# Minibinder edits against a Chlamydiia N-acetyltransferase domain protein

A loop proline of the target, an N-acetyltransferase domain-containing protein from Chlamydiia, lay against two tyrosines of a 76-residue starting minibinder. All structures and binding outcomes here were computed, and none was measured in an assay.

Target sequence: MNMTISKASLDDWQTVQNLARFYVYDMARYCGFLPGWETPPNGLYTCDDLSSYFTDSDRYSFLIKVDHELAGFVLINKVGSIPEVDWNMGEFFVISKFQGKGVGRTAAEQIFMQFPGLWEVMQIPENKGAIAFWNKVIQRYTNGHFMHTQTLIPKPIAHIMEVLRFDSLLNFNHL

Starting binder: MEVDDYFEALEWLLEMIDTARGEARAYYFRLYERVLELLEKEIENLSGSSRERARELFEYYRDRYEEEKERFKGKY

The two are predicted to dock like this:
């Protein structure tokens, strides 16, 4: 299994937008009983417009591939819960076929190494899968040197996020 | 995070509690409570008259929470 992660171009926008519908479907497994997560009446899951990750200079997008097959995407931005944050994991998705095979961990680690600085990764509290995944990945990557906190996202719909914050430069686990 | 963002969220949640039903209303009550917990911690980072004013407003929203809990006691 040969995983690659590469910068996406504007030509990849529609592909990522299409794939993001399945990302929403996967999240609904945990979040689907929250207000606003009802199954669409027409049966068509949709995702918010992701075009800014392909057009804005402060946003970055990547494709994950396994043996040249599209396996997911990574979308990062610079908007954290505090102004000191350099990088925030905006959206992170590995298609169901490639889950549980180390693809997500490997992709996340490569992104953290490529974008050094103070990171945040946020999770919806009800998304037990994301919480377990990110805690395990970040625990391993930082050798336990990370902070767990919570933040309010006040708009457009108020909600609380779990936050993992760490410095990707200072606390590497290896060697 | 500015304390005003917390107060705005609490006002929005009062609207949601008023219009929601069943499990959605129960979720908004739980969220309101968690927002109050975070707000209380943020208020401790303030000082002087800013903290005192924020605590007065916090008590108002905490009293509103108890009033809404009583208003919807046994209803869904």
């Amino acid at each position: 299994m040969n995983m690659t992660i590469s910068k996406a171009s504007l030509d990849d926008w529609q592909t990522v937008q299409n794939l993001a519908r399945f990302y929403v479907y996967d999240m609904a497994r945990y979040c689907g009983f929250l207000p606003g997560w009802e199954t669409p009446p027409n049966g068509l899951y949709t995702c918010d417009d992701l075009s800014s990750y392909f057009t804005d200079s402060d946003r970055y997008s990547f494709l994950i591939k396994v043996d040249h097959e599209l396996a997911g995407f990574v979308l990062i931005n610079k908007v954290g819960s505090i102004p000191e944050v350099d990088w925030n994991m905006g959206e992170f998705f590995v298609i169901s076929k490639f889950q549980g095979k180390g693809v997500g961990r490997t992709a996340a680690e490569q992104i953290f190494m490529q974008f050094p600085g103070l990171w945040e990764v946020m999770q919806i509290p009800e998304n037990k899968g994301a919480i377990a995944f990110w805690n395990k990945v970040i625990q391993r990557y930082t050798n336990g040197h990370f902070m767990h906190t919570q933040t309010l996202i006040p708009k457009p719909i108020a909600h609380i996020m779990e936050v993992l914050r760490f410095d990707s430069l200072l606390n590497f686990n290896h060697l | 995070m500015e304390v005003d963002d917390y107060f705005e969220a609490l006002e929005w949640l009062l609207e949601m509690i008023d219009t929601a039903r069943g499990e959605a209303r129960a979720y908004y009550f739980r969220l309101y409570e968690r927002v109050l917990e975070l707000l209380e911690k943020e208020i401790e980072n303030l000082s002087g008259s800013s903290r005192e004013r924020a605590r007065e407003l916090f008590e108002y929203y905490r009293d509103r929470y108890e009033e809404e809990k009583e208003r919807f006691k046994g209803k869904y």

That proline, P35, and its neighbour L34 formed one part of the site. The other ran from target Q150 to I160, through two strands and their connecting loop. The binder met the site with its first two helices. Each mutant was made from, and compared with, the best design so far, called the parent sequence.

## 1. Position 1

The edit was M to S at position 1, where the binder's terminal methionine rested on target L152 and P154. Predicted binding was essentially unchanged, and the edit was not kept. Serine made no lasting contact, suggesting that the methionine's packing contributed little.

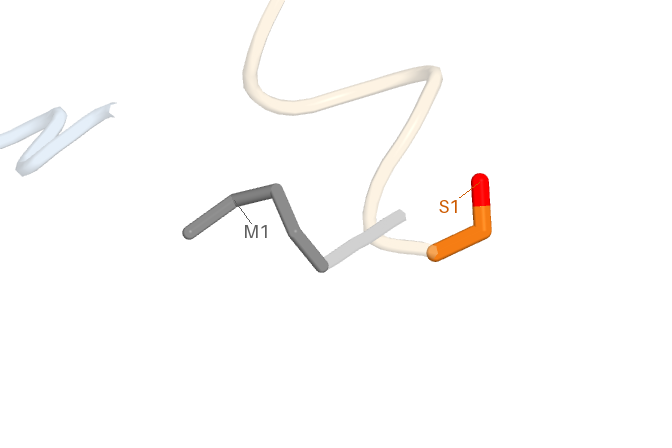
M to S at position 1, with no target residue near enough to draw; close-ups show old side chains in gray, new ones in orange and target residues in blue. Here and below, any dashes link polar atoms that lie close in one sampled model; the description keeps to bonds found in a majority of the models.

## 2. Positions 8, 24 and 38

This mutant combined E to Q at position 8, A to W at position 24 and L to I at position 38. E8, on helix 1, formed a salt bridge with target K155. On helix 2, A24 grazed target P35 and L38 lay against Q150 and I160.

The mutant ranked far worse and could not be placed reliably on the target. The lost charge, the bulky indole or the altered branching could each have been responsible.

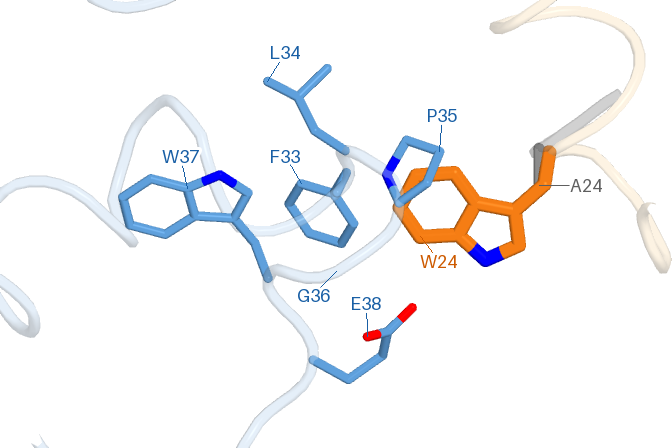
A to W at position 24, overlaid on the parent pose beside target residues F33 to E38.

## 3. Position 27

The edit was Y to L at position 27, a helix 2 residue that covered target L34 and P35. It scored far below the parent sequence, and its binding pose was uncertain. Flat aromatic rings pack well against proline, so leucine's hydrophobicity alone was probably a poor substitute.

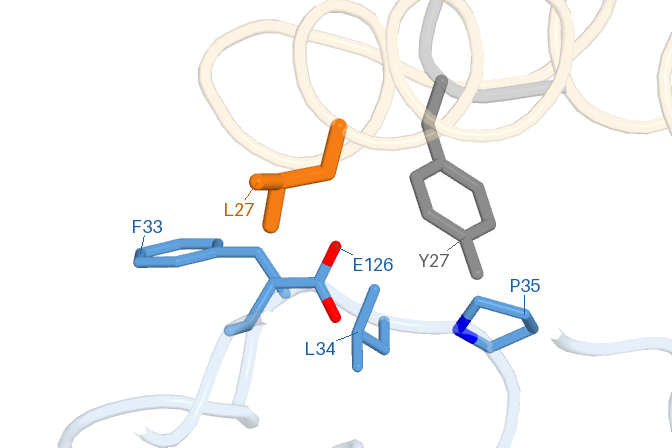
Y to L at position 27, with target F33, L34, P35 and E126.

## 4. Positions 1, 8 and 27

The edits were M to H at position 1, E to R at position 8 and Y to F at position 27. The old residues touched target L152 and P154, K155, and L34 and P35, respectively.

Predicted binding was greatly reduced, with no dependable pose. Arginine may have repelled K155, and phenylalanine lacked the tyrosine hydroxyl, but no edit could be singled out.

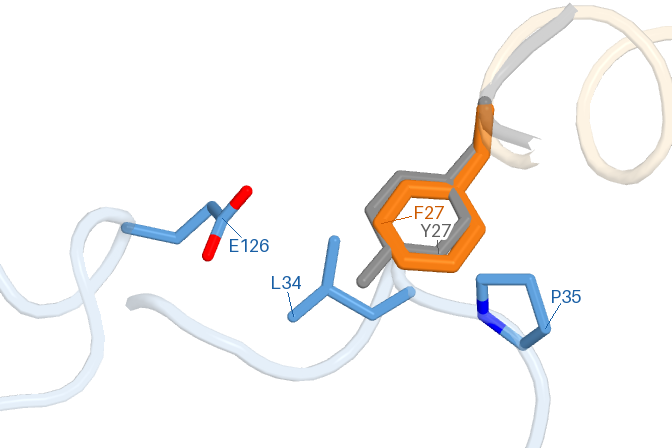
Y to F at position 27, overlaid on the parent pose near target L34, P35 and E126.

## 5. Positions 8, 27 and 34

Here E to D at position 8 accompanied Y to F at position 27 and R to M at position 34. E8 paired with target K155, Y27 covered L34 and P35, and R34 leaned on I160 from helix 2.

The combination badly underperformed in silico and yielded no trustworthy complex. Aspartate kept the charge but shortened its reach. Since F27 also appeared in the previous mutant, the missing hydroxyl was a suspect, though never tested alone.

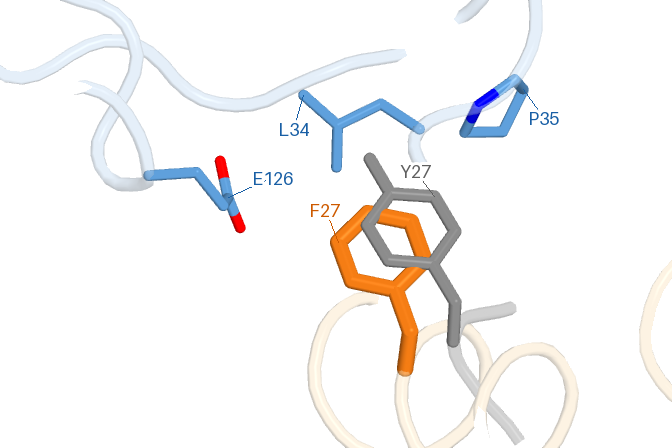
Y to F at position 27, with target L34, P35 and E126.

## 6. Position 28

The edit was Y to D at position 28, the other helix 2 tyrosine against target P35. It was predicted to be very harmful, leaving the binder's placement unresolved. A short, charged side chain presumably could not replace a ring against the nonpolar proline.

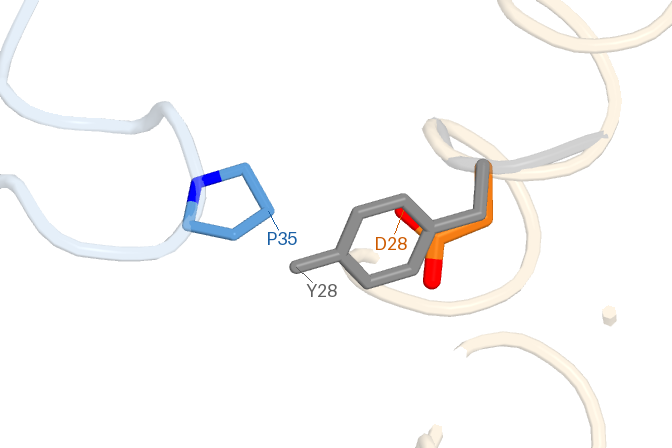
Y to D at position 28, overlaid on the parent pose next to target P35.

## 7. Position 34

The edit was R to N at position 34, where arginine rested on target I160. The mutant scored level with the parent sequence, which was retained. Asparagine still touched I160, so this contact apparently required neither length nor positive charge.

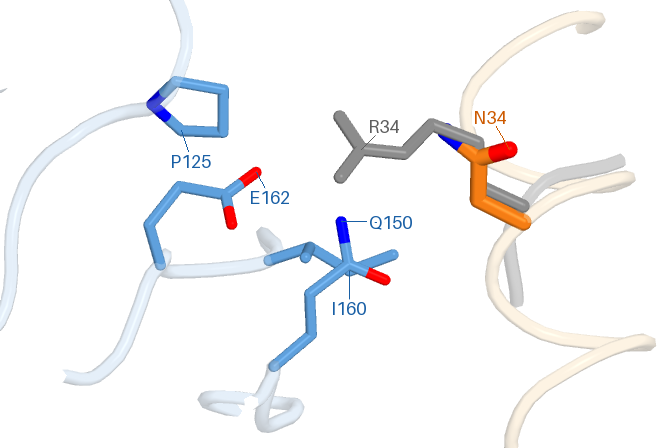
R to N at position 34, with target P125, Q150, I160 and E162.

## 8. Position 24

The edit was A to V at position 24, where alanine only brushed target P35. The mutant ranked worse, and no reliable pose emerged. Valine branches at its β-carbon, which suits helices less well than alanine and may have added bulk without useful reach.

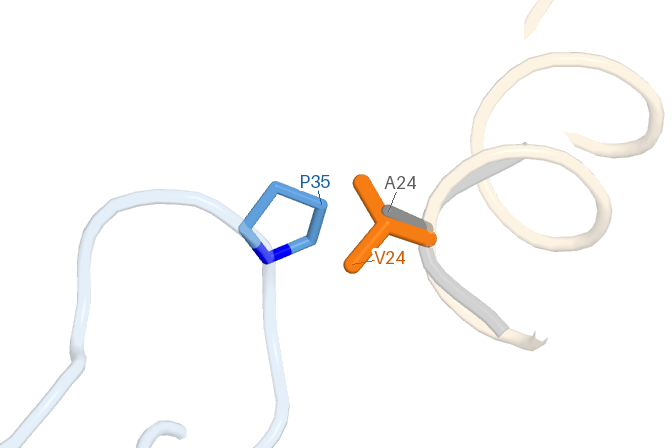
A to V at position 24, overlaid on the parent pose next to target P35.

## 9. Position 24

The same alanine at the edge of target P35 received a different edit, A to Y at position 24. Predicted binding improved, and this mutant became the parent sequence. Y24 lay against P35 and hydrogen-bonded to target E38. The gain probably came from a third ring on the proline, with a polar tip long enough to reach the glutamate.

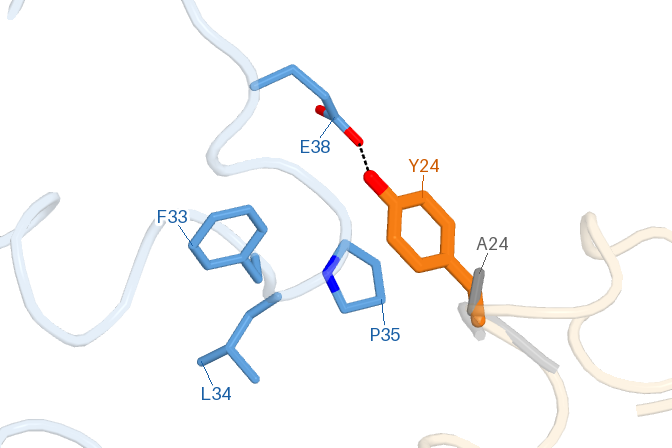
A to Y at position 24, with target F33, L34, P35 and E38.

## 10. Position 24

The edit was Y to I at position 24, replacing the residue that contacted target P35 and E38. This mutant scored far below the parent sequence, without a convincing pose. Like valine, isoleucine is β-branched and offers neither a ring nor a hydroxyl, which likely explained the drop.

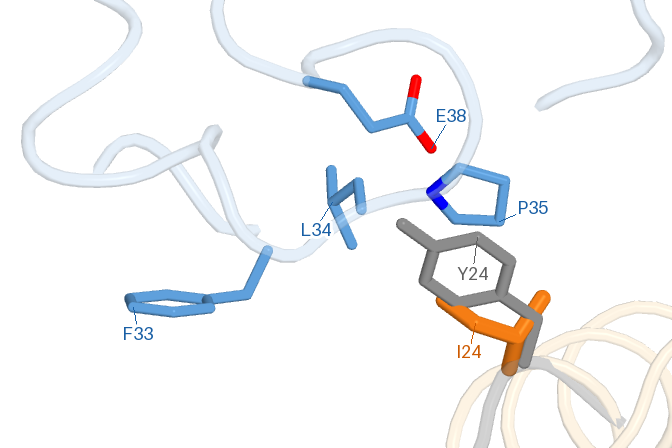
Y to I at position 24, overlaid on the parent pose near target F33, L34, P35 and E38.

## 11. Position 75

The edit was K to E at position 75, on helix 3, where lysine had no persistent target contact. The mutant outperformed the parent sequence in silico and replaced it. E75 also stayed clear of the target, so contacts did not explain the gain.

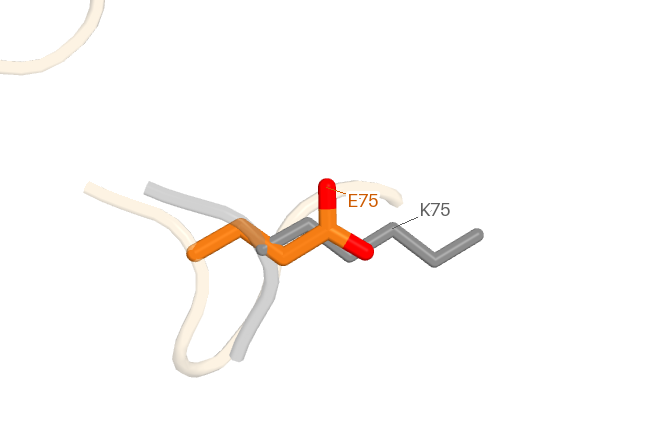
K to E at position 75, with no target residue near enough to draw.

## 12. Position 27

The edit was Y to W at position 27, the tyrosine over target L34 and P35. Predicted binding fell sharply, and the pose became uncertain. Aromatic character was evidently insufficient. Together with the leucine and phenylalanine mutants, this suggested a need for tyrosine's particular shape or hydroxyl.

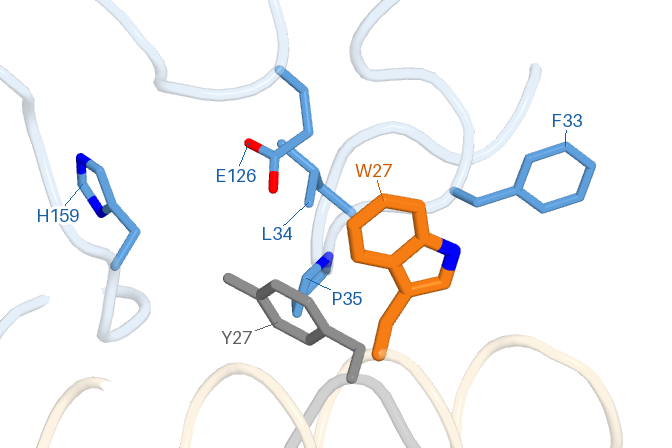
Y to W at position 27, with target F33, L34, P35, E126 and H159.

## 13. Positions 13, 16 and 29

The edits were L to I at position 13 and M to Q at position 16, on helix 1, and F to L at position 29, on helix 2. None of the old residues touched the target consistently.

The mutant ranked better, and all three edits were carried forward. I13 now met target A158, while Q16 and L29 made no stable target contact. Binder L38 lost a contact with target T151. The added packing or an adjustment between the helices may have helped, but the edits were not separated.

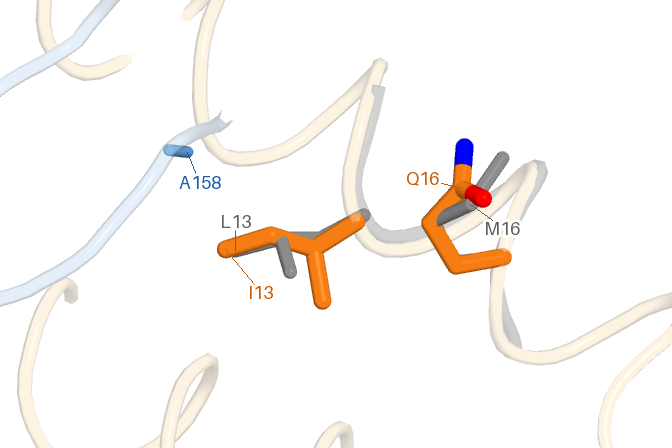
L to I at position 13 and M to Q at position 16, with target A158.

## 14. Positions 24, 27 and 28

This mutant carried Y to D at position 24, Y to G at position 27 and Y to V at position 28. All three tyrosines touched target P35, Y24 and Y27 also touched L34, and Y24 packed against and hydrogen-bonded to E38.

The set was predicted to be severely harmful and gave no credible pose. Removing every ring probably dismantled this patch, and D24 may also have repelled E38.

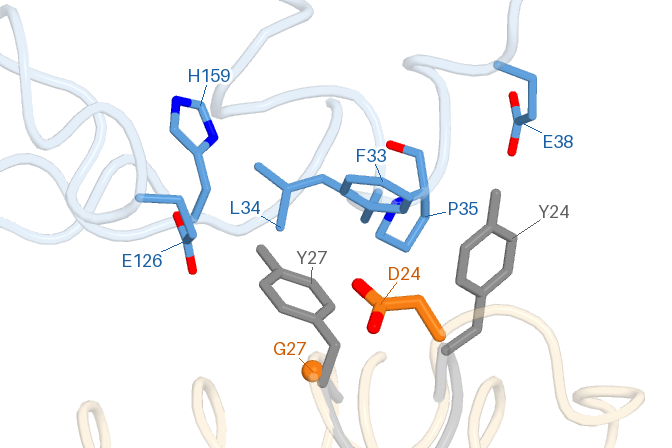
Y to D at position 24 and Y to G at position 27, overlaid on the parent pose near target F33, L34, P35, E38, E126 and H159.

## 15. Position 24

Y to I at position 24 was tried on the updated parent sequence, whose tyrosine touched target L34, P35 and E38. It underperformed in silico, though less severely than before, and was discarded. I24 kept the P35 contact but lost L34 and E38, including the hydrogen bond, which likely accounted for the deficit.

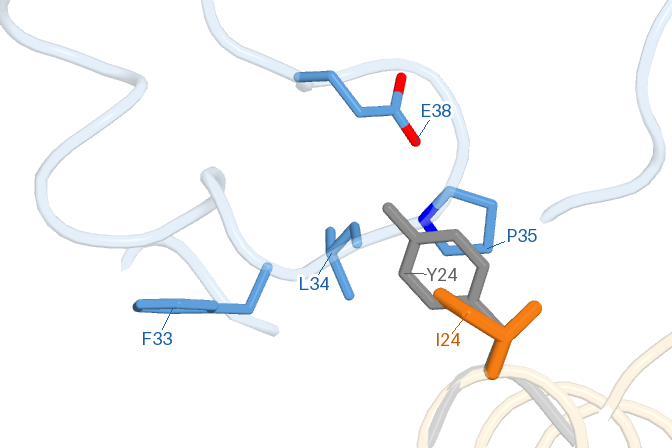
Y to I at position 24, with target F33, L34, P35 and E38.

## The best design and what the predictions favor

Mutant 13 was the best design. It carried I13, Q16, Y24, L29 and E75, ranked far better than the start and had a confidently predicted interface.

Final binder: MEVDDYFEALEWILEQIDTARGEYRAYYLRLYERVLELLEKEIENLSGSSRERARELFEYYRDRYEEEKERFKGEY

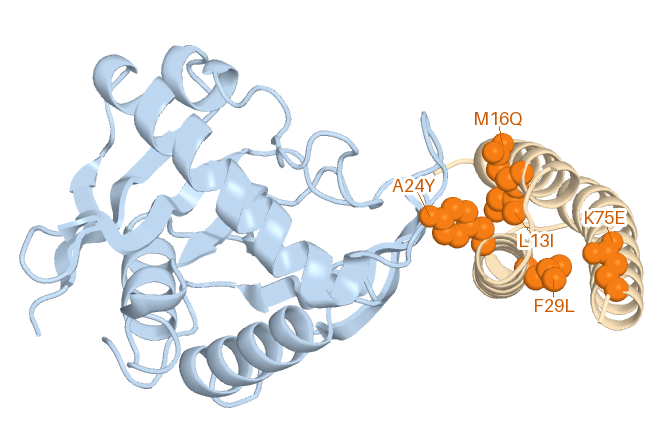
The final complex, with the target in pale blue, the binder in pale orange and side chains that differ from the start as orange spheres.

The predictions favored tyrosines at binder positions 24, 27 and 28 around target P35, with Y24 also hydrogen-bonding to E38. They disfavored valine or isoleucine at 24, leucine or tryptophan at 27, and aspartate at 28.

The rest of the modelled interface was mostly nonpolar packing: binder Y6, A9 and V35 on target L152, W12 on I157 and A158, I13 on A158, and L31 on H159 and I160. These residues were never varied individually. Binder E8 paired with target K155, and glutamate remained the cautious choice, although it was only replaced alongside other edits. Positions 1 and 34 tolerated small polar residues in early mutants, though the final R34 also hydrogen-bonded to target Q150. Overall, the predictions favored keeping this packing and salt bridge while surrounding the loop proline with tyrosine rings.